Researcher: The target is large ribosomal subunit protein bL25 (an L25 domain-containing protein) from unclassified Cyanobacteriota.

Target sequence: MAAPTAQEISNKLEMFERDTTITPRKIRSIGLIPATIYGKHFEPMSIQVNAHDFQLMLQRGIRNFELNGCGKTIEAKVHQLQKVSTKEQVLHAEFLVTGK

Starting nanobody, numbered sequentially along the chain: EVQLVESGGGLVQPGGSLRLSCTTSTSLSSFYRFGWYRQAPGKQRELVASIFSDGITFYADSMKGRFTISRDNARNTVFLEMNNLTTEDTAVYYCNATRRTSSGKYLEYWGQGTQVTVSS

Co-folded model of the target and the binder:
Amino acid sequence: MAAPTAQEISNKLEMFERDTTITPRKIRSIGLIPATIYGKHFEPMSIQVNAHDFQLMLQRGIRNFELNGCGKTIEAKVHQLQKVSTKEQVLHAEFLVTGK
Amino acid sequence: EVQLVESGGGLVQPGGSLRLSCTTSTSLSSFYRFGWYRQAPGKQRELVASIFSDGITFYADSMKGRFTISRDNARNTVFLEMNNLTTEDTAVYYCNATRRTSSGKYLEYWGQGTQVTVSS
């Protein structure tokens, strides 16, 4: 078998404006995860992201994301995750802006 | 070039134990995360366990309490201790390592896999 070569993993994640008309539990029930983006010189944003995509990316160890959506592209790292402690299910994510 | 070599697989009876090893050609500190995955015939590859450079670990729900991931930096080796094995644990087990380049890109590496067969 040939020696393994590096494979690039995409760190792009689509984001949507947080739907404030429904509860976080309802957001999760339709396959999304509520999240917050904050940072130095950055007005905080409430967003939601695809739960399946995000969790698979986390499973691959991606912690720095290119968030696309809401008319913006934001580079951010996961600062904090709220998870069900006995499961891999993410309840909420906090993203800290790392670029512009 | 980065190489990951798995070992420790084999045939074991139900209820038995195995310890898998993944040895890297470079320092473990070159990677922020290692993972063990497995793939049974006719099934999709699934995560078994992960260990991050800060020591945080994650386990798939079906493995909790039976499997333990650990690392030995001095030997450039990551381990998967598997206890109370059942026939449902029969699969090829793969070591996976991930690094982030100075330019911010994510790269991953896979080993060739080691067969684990649980059979009476």

Every structure and outcome here is a computed prediction rather than a measurement.

The first mutant combines Y32I in CDR1 with K105R in CDR3. Y32 rests on target G61 and hydrogen-bonds to its backbone, while K105 forms a salt bridge with target E8. What happens?

Modeller: The pair is computed to be favorable and becomes the running best. I32 still touches G61 without the hydrogen bond, R105 keeps the salt bridge, and binder R33 and F52 gain contact with target Q59. Neither mutation can be credited alone.

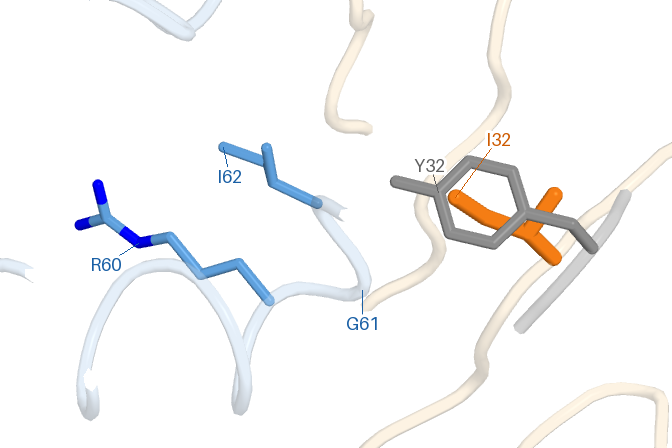
Y32I beside target R60, G61 and I62, with the old side chain gray, the new one orange and target residues blue. Only one of the repeated predictions is pictured each time, with dashes for its possible hydrogen bonds; the text goes by what most predictions agree on, which may be fewer bonds.

Researcher: Next come F52Y in CDR2, R105M and Y106G. F52 touches target Q59 and G61, and R105 pairs with E8. Y106 lies against target I9, N11 and I62 and hydrogen-bonds to I9, R63 and N64.

Modeller: This is computed to be strongly unfavorable, with no reliable binding pose. Losing both a charge pair and a well-connected ring is a plausible cause.

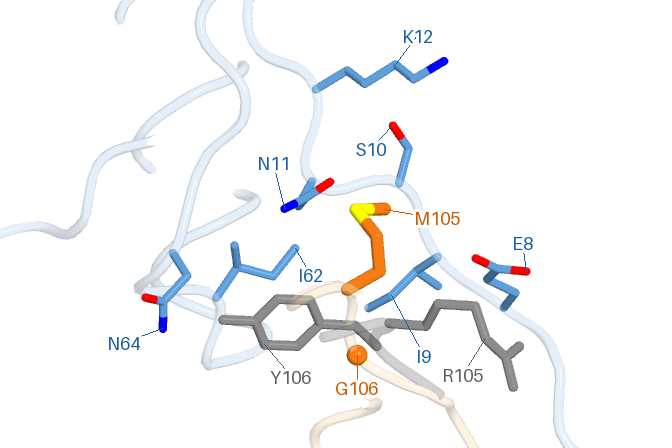
Y106G and R105M, overlaid on the earlier design's pose, near target E8, I9, N11, I62 and N64.

Researcher: What about L107F in CDR3? The leucine touches target A6 and E8.

Modeller: It is computed to be favorable and joins the running best. F107 keeps both contacts and adds target Q7, probably because a broad ring covers more of this loop.

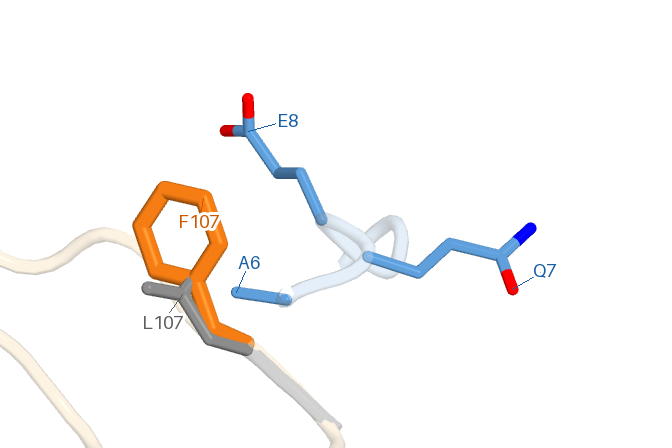
L107F beside target A6, Q7 and E8.

Researcher: And F107R, replacing that ring over target A6, Q7 and E8?

Modeller: That mutation is computed to be very unfavorable. Arginine only grazes those residues and I9. Despite the nearby acidic E8, the position seems to need hydrophobic surface more than positive charge.

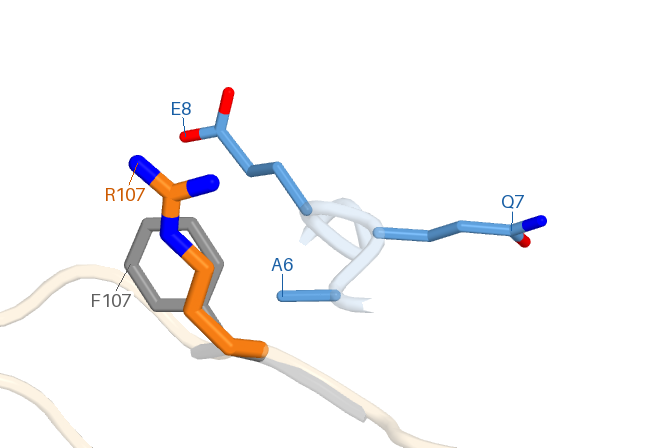
F107R beside target A6, Q7 and E8.

Researcher: Take Y106F with F107N. Y106 hydrogen-bonds to target I9, R63 and N64, and F107 covers A6 through E8.

Modeller: Together they are computed to be highly unfavorable, and the complex has no dependable pose. The missing hydroxyl at 106, the small polar residue at 107, or both could be responsible.

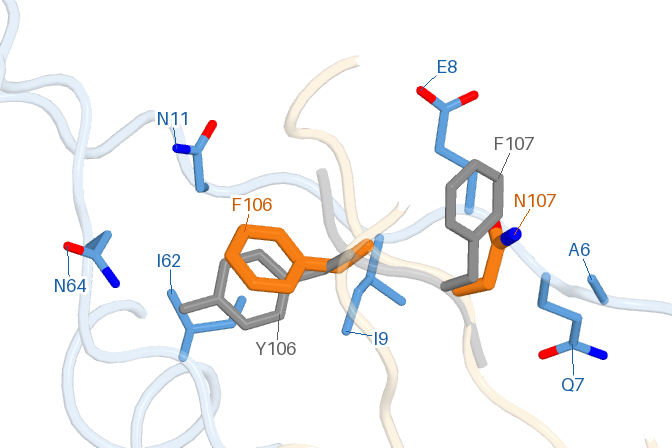
Y106F and F107N near target A6 through I9, N11, I62 and N64.

Researcher: How do R33K, Y106N and Y109K fare? R33 touches target Q59 and R60 and hydrogen-bonds to the Q59 backbone. Y106 spans target I9 and N64, and Y109 touches A6.

Modeller: The set is computed to be strongly unfavorable, leaving the nanobody's placement uncertain. Removing the Y106 ring may contribute, but the mutations cannot be separated.

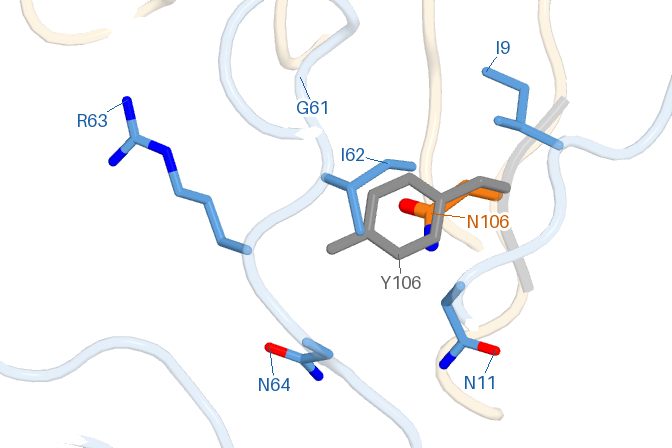
Y106N near target I9, N11 and G61 through N64.

Researcher: Consider T98E and R105M, both in CDR3. T98 hydrogen-bonds to the backbone of target R60, and R105 pairs with E8.

Modeller: They are computed to be unfavorable by a wide margin, with no trustworthy pose. Methionine cannot form the salt bridge, and glutamate may be costly to bury near target I9.

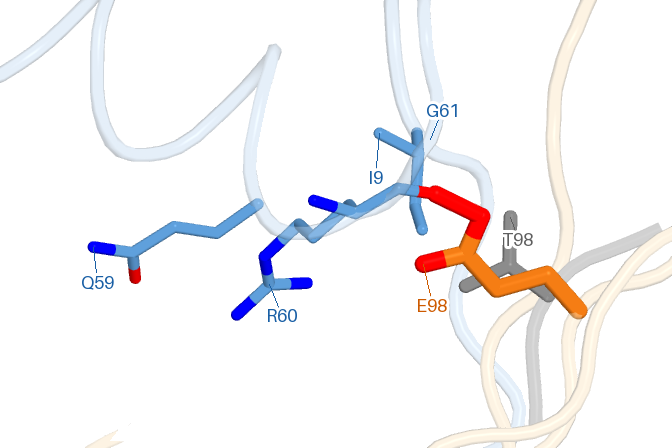
T98E near target I9, Q59, R60 and G61.

Researcher: Now R33Y, F58M and R105L. R33 contacts target Q59 and R60, F58 in CDR2 touches target E88, and R105 pairs with E8.

Modeller: This mutant is computed to be unfavorable. M58 still meets E88, and Y33 keeps its neighbors but loses the hydrogen bond to Q59. L105 hardly reaches E8, and binder Y106 loses its bonds to the R63 backbone and the N64 side chain. These polar losses may explain the setback.

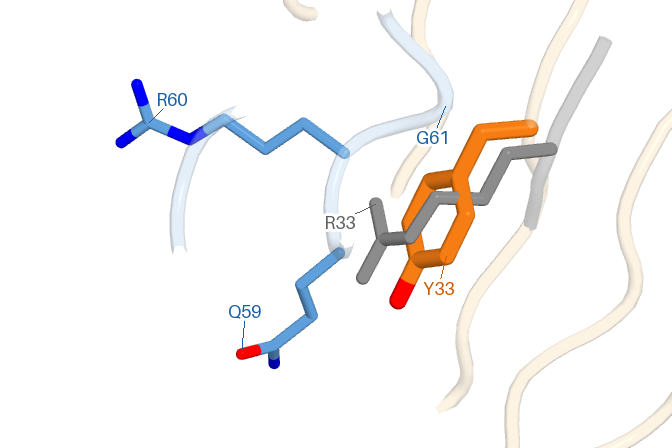
R33Y beside target Q59, R60 and G61.

Researcher: What does R33N do alone, given the arginine's hydrogen bond to the backbone of target Q59?

Modeller: It is computed to be neutral, so R33 stays. Asparagine bonds to the backbones of both Q59 and R60 and touches R60 and G61. Hydrogen bonding may matter more here than charge.

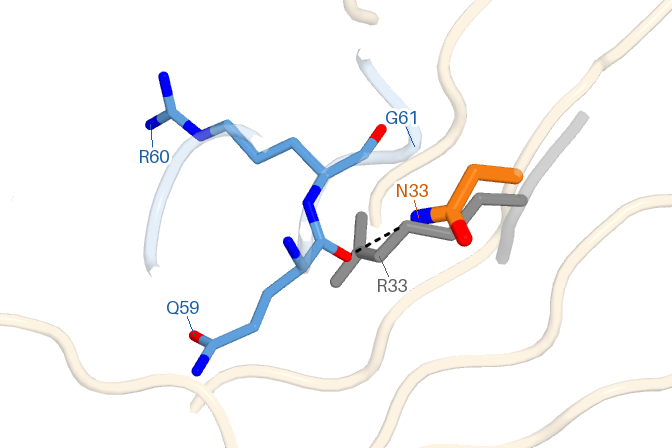
R33N beside target Q59, R60 and G61.

Researcher: And Y106T? The tyrosine touches target I9, N11 and I62 and hydrogen-bonds to I9, R63 and N64.

Modeller: The mutation is computed to be severely unfavorable. Threonine retains the backbone pairing with I9 and contact with I62, but loses N11, R63 and N64. It is probably too short to span this site. Binder R100 also moves near the like charge of target R63.

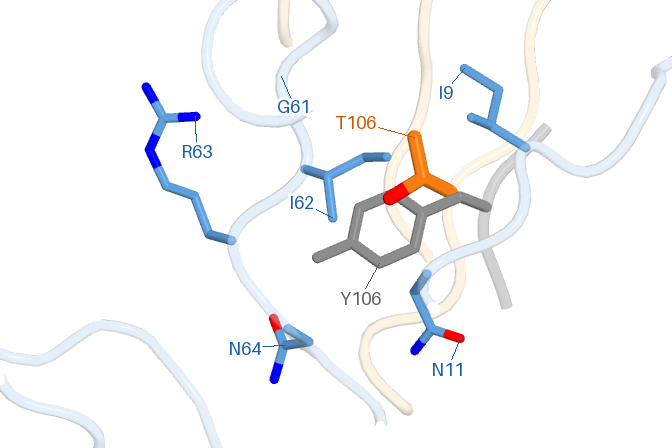
Y106T near target I9, N11 and G61 through N64.

Researcher: Next is I32F, where the isoleucine rests on target G61.

Modeller: Phenylalanine is computed to be very unfavorable, and no convincing pose emerges. The starting tyrosine was accommodated, so size alone is no explanation. A ring here may need a hydroxyl to bond with the G61 backbone.

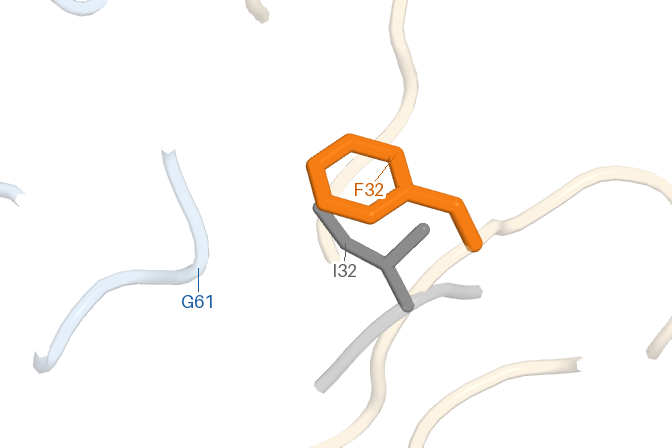
I32F beside target G61.

Researcher: What about F52L? In the running best, F52 lies against target G61.

Modeller: It is computed to be unfavorable. Leucine merely brushes G61 and R63, suggesting that in this background the ring's reach helps.

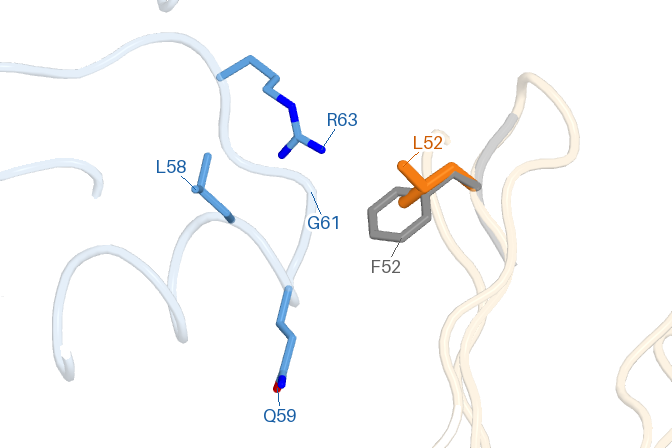
F52L near target L58, Q59, G61 and R63.

Researcher: Then I32V, F58Y and T98I. I32 touches target G61, F58 touches E88, and T98 hydrogen-bonds to the R60 backbone.

Modeller: The combination is computed to be favorable and becomes the running best. V32 keeps G61, Y58 has no persistent contact, and I98 trades the hydrogen bond for contact with target I9. That hydrophobic pairing could help, though no mutant isolates it. The gain comes despite binder Y106 losing its bond to the N64 side chain.

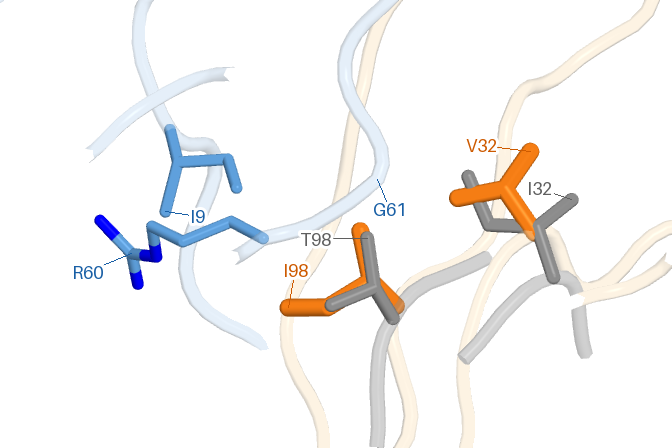
T98I and I32V near target I9, R60 and G61.

Researcher: How about F52L with R100E? F52 now touches target Q59 and G61, and R100 in CDR3 touches N64.

Modeller: The pair is computed to be neutral and is not kept. L52 skims target L58 through G61 and R63, while E100 scarcely meets N64. Binder I98 gains contact with R60 and Y106 with N64, perhaps compensating.

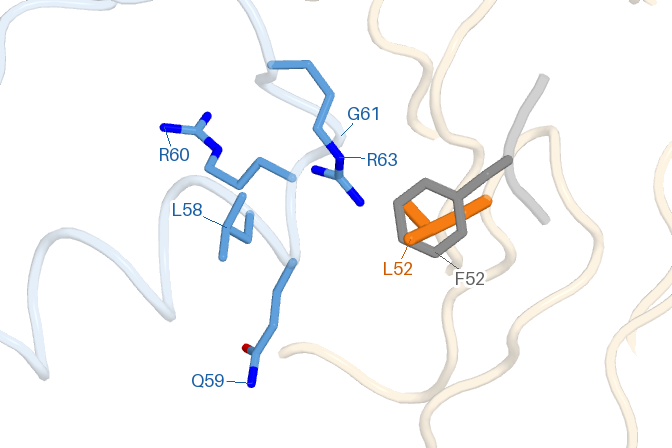
F52L near target L58 through G61 and R63.

Researcher: Take Y106F, E108V and Y109R. Y106 bonds to the backbones of target I9, R63 and N64. E108 pairs its backbone with Q7 and forms a salt bridge with R60, and Y109 touches A6.

Modeller: These are computed to be strongly unfavorable. Both backbone pairings survive, V108 touches Q7 and I9, and R109 still meets A6. However, F106 cannot bond to R63 and N64, and the R60 salt bridge is gone. Either loss could be the cause.

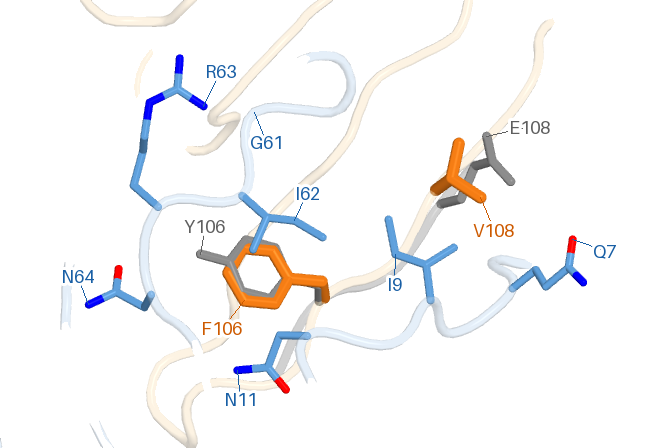
Y106F and E108V near target Q7, I9, N11 and G61 through N64.

Researcher: And F52L alone in this running best, where the ring touches target Q59 and G61?

Modeller: Here it is computed to be neutral, and F52 stays. Leucine again makes only glancing contacts, while binder I98 gains target R60. The ring's value apparently depends on the surrounding sequence.

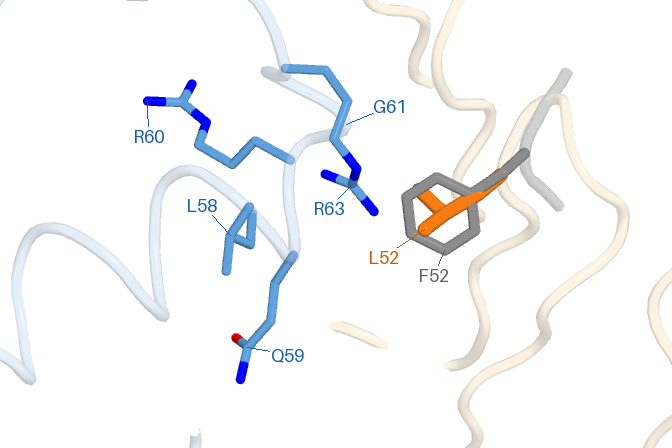
F52L beside target L58 through G61 and R63.

Researcher: What of I98Y, F107Q and Y109W? The present residues touch target I9, E8 and A6, respectively.

Modeller: That mutant is computed to be highly unfavorable, without a credible pose. Larger rings at 98 and 109 may crowd the interface, and glutamine removes hydrophobic surface at 107.

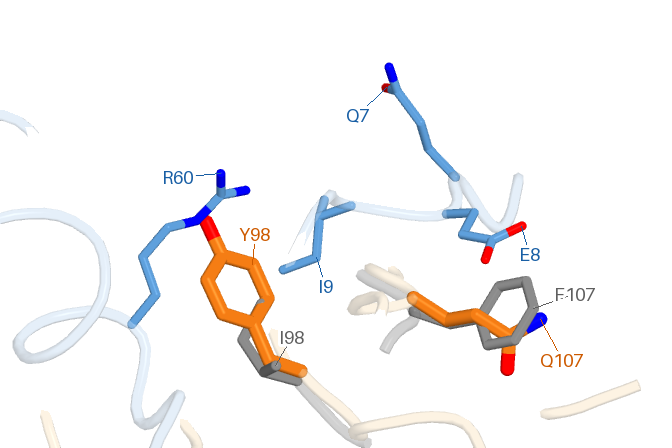
I98Y and F107Q, overlaid on the earlier design's pose, near target Q7, E8, I9 and R60.

Researcher: And F34L in CDR1? F34 has no lasting contact with the target.

Modeller: The change is computed to be neutral and is not kept. Leucine makes no lasting contact either, which probably explains the small effect.

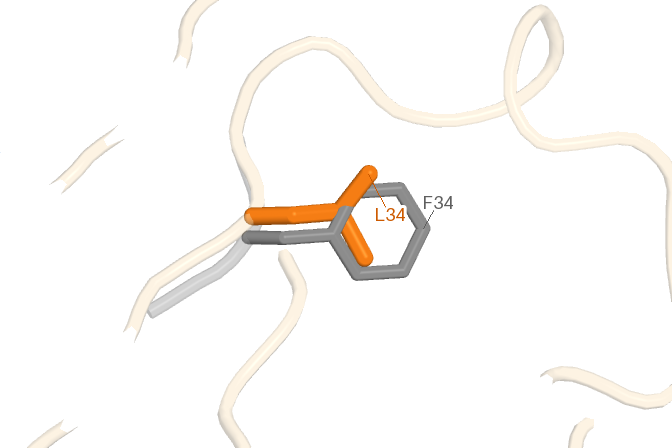
F34L, with no target residue close enough to be drawn.

Researcher: Which design is best overall?

Modeller: The one carrying Y32V, F58Y, T98I, K105R and L107F. It is computed to be far more favorable than the start, with a confidently predicted interface.

Its sequence: EVQLVESGGGLVQPGGSLRLSCTTSTSLSSFVRFGWYRQAPGKQRELVASIFSDGITYYADSMKGRFTISRDNARNTVFLEMNNLTTEDTAVYYCNAIRRTSSGRYFEYWGQGTQVTVSS

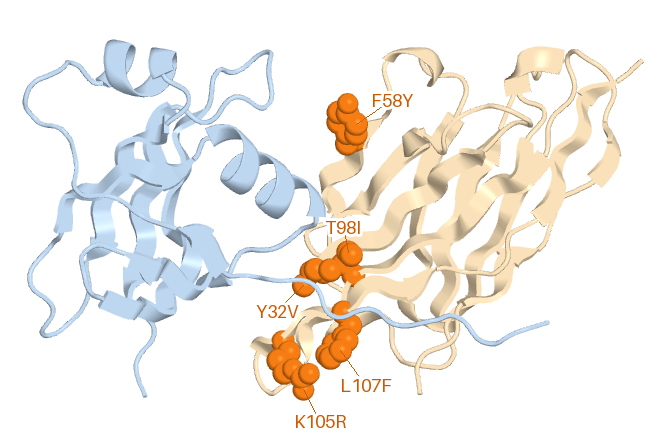
The final complex, with the target pale blue, the binder pale orange and side chains that differ from the start as orange spheres.

Researcher: What does this target want from a binder?

Modeller: The predictions favor a CDR3 running along target A6 to I9, with binder 106 and 108 paired to the backbones of I9 and Q7. Tyrosine at 106 looks central, its ring meeting target I9, N11 and I62 and its hydroxyl apparently reaching the R63 and N64 backbones. A hydrophobic ring suits 107. The best design also has salt bridges from binder R105 to target E8 and binder E108 to target R60, and isoleucine at 98 against target I9, though none is tested alone.

Around target Q59 to G61, the predictions favor a compact branched residue at binder 32 and a hydrogen-bond donor at 33, while phenylalanine at 52 matches or beats leucine. They argue against phenylalanine at 32, replacing Y106, and polar or charged residues at 107. More tentatively, they discourage removing either salt bridge or putting an acidic or aromatic residue at 98.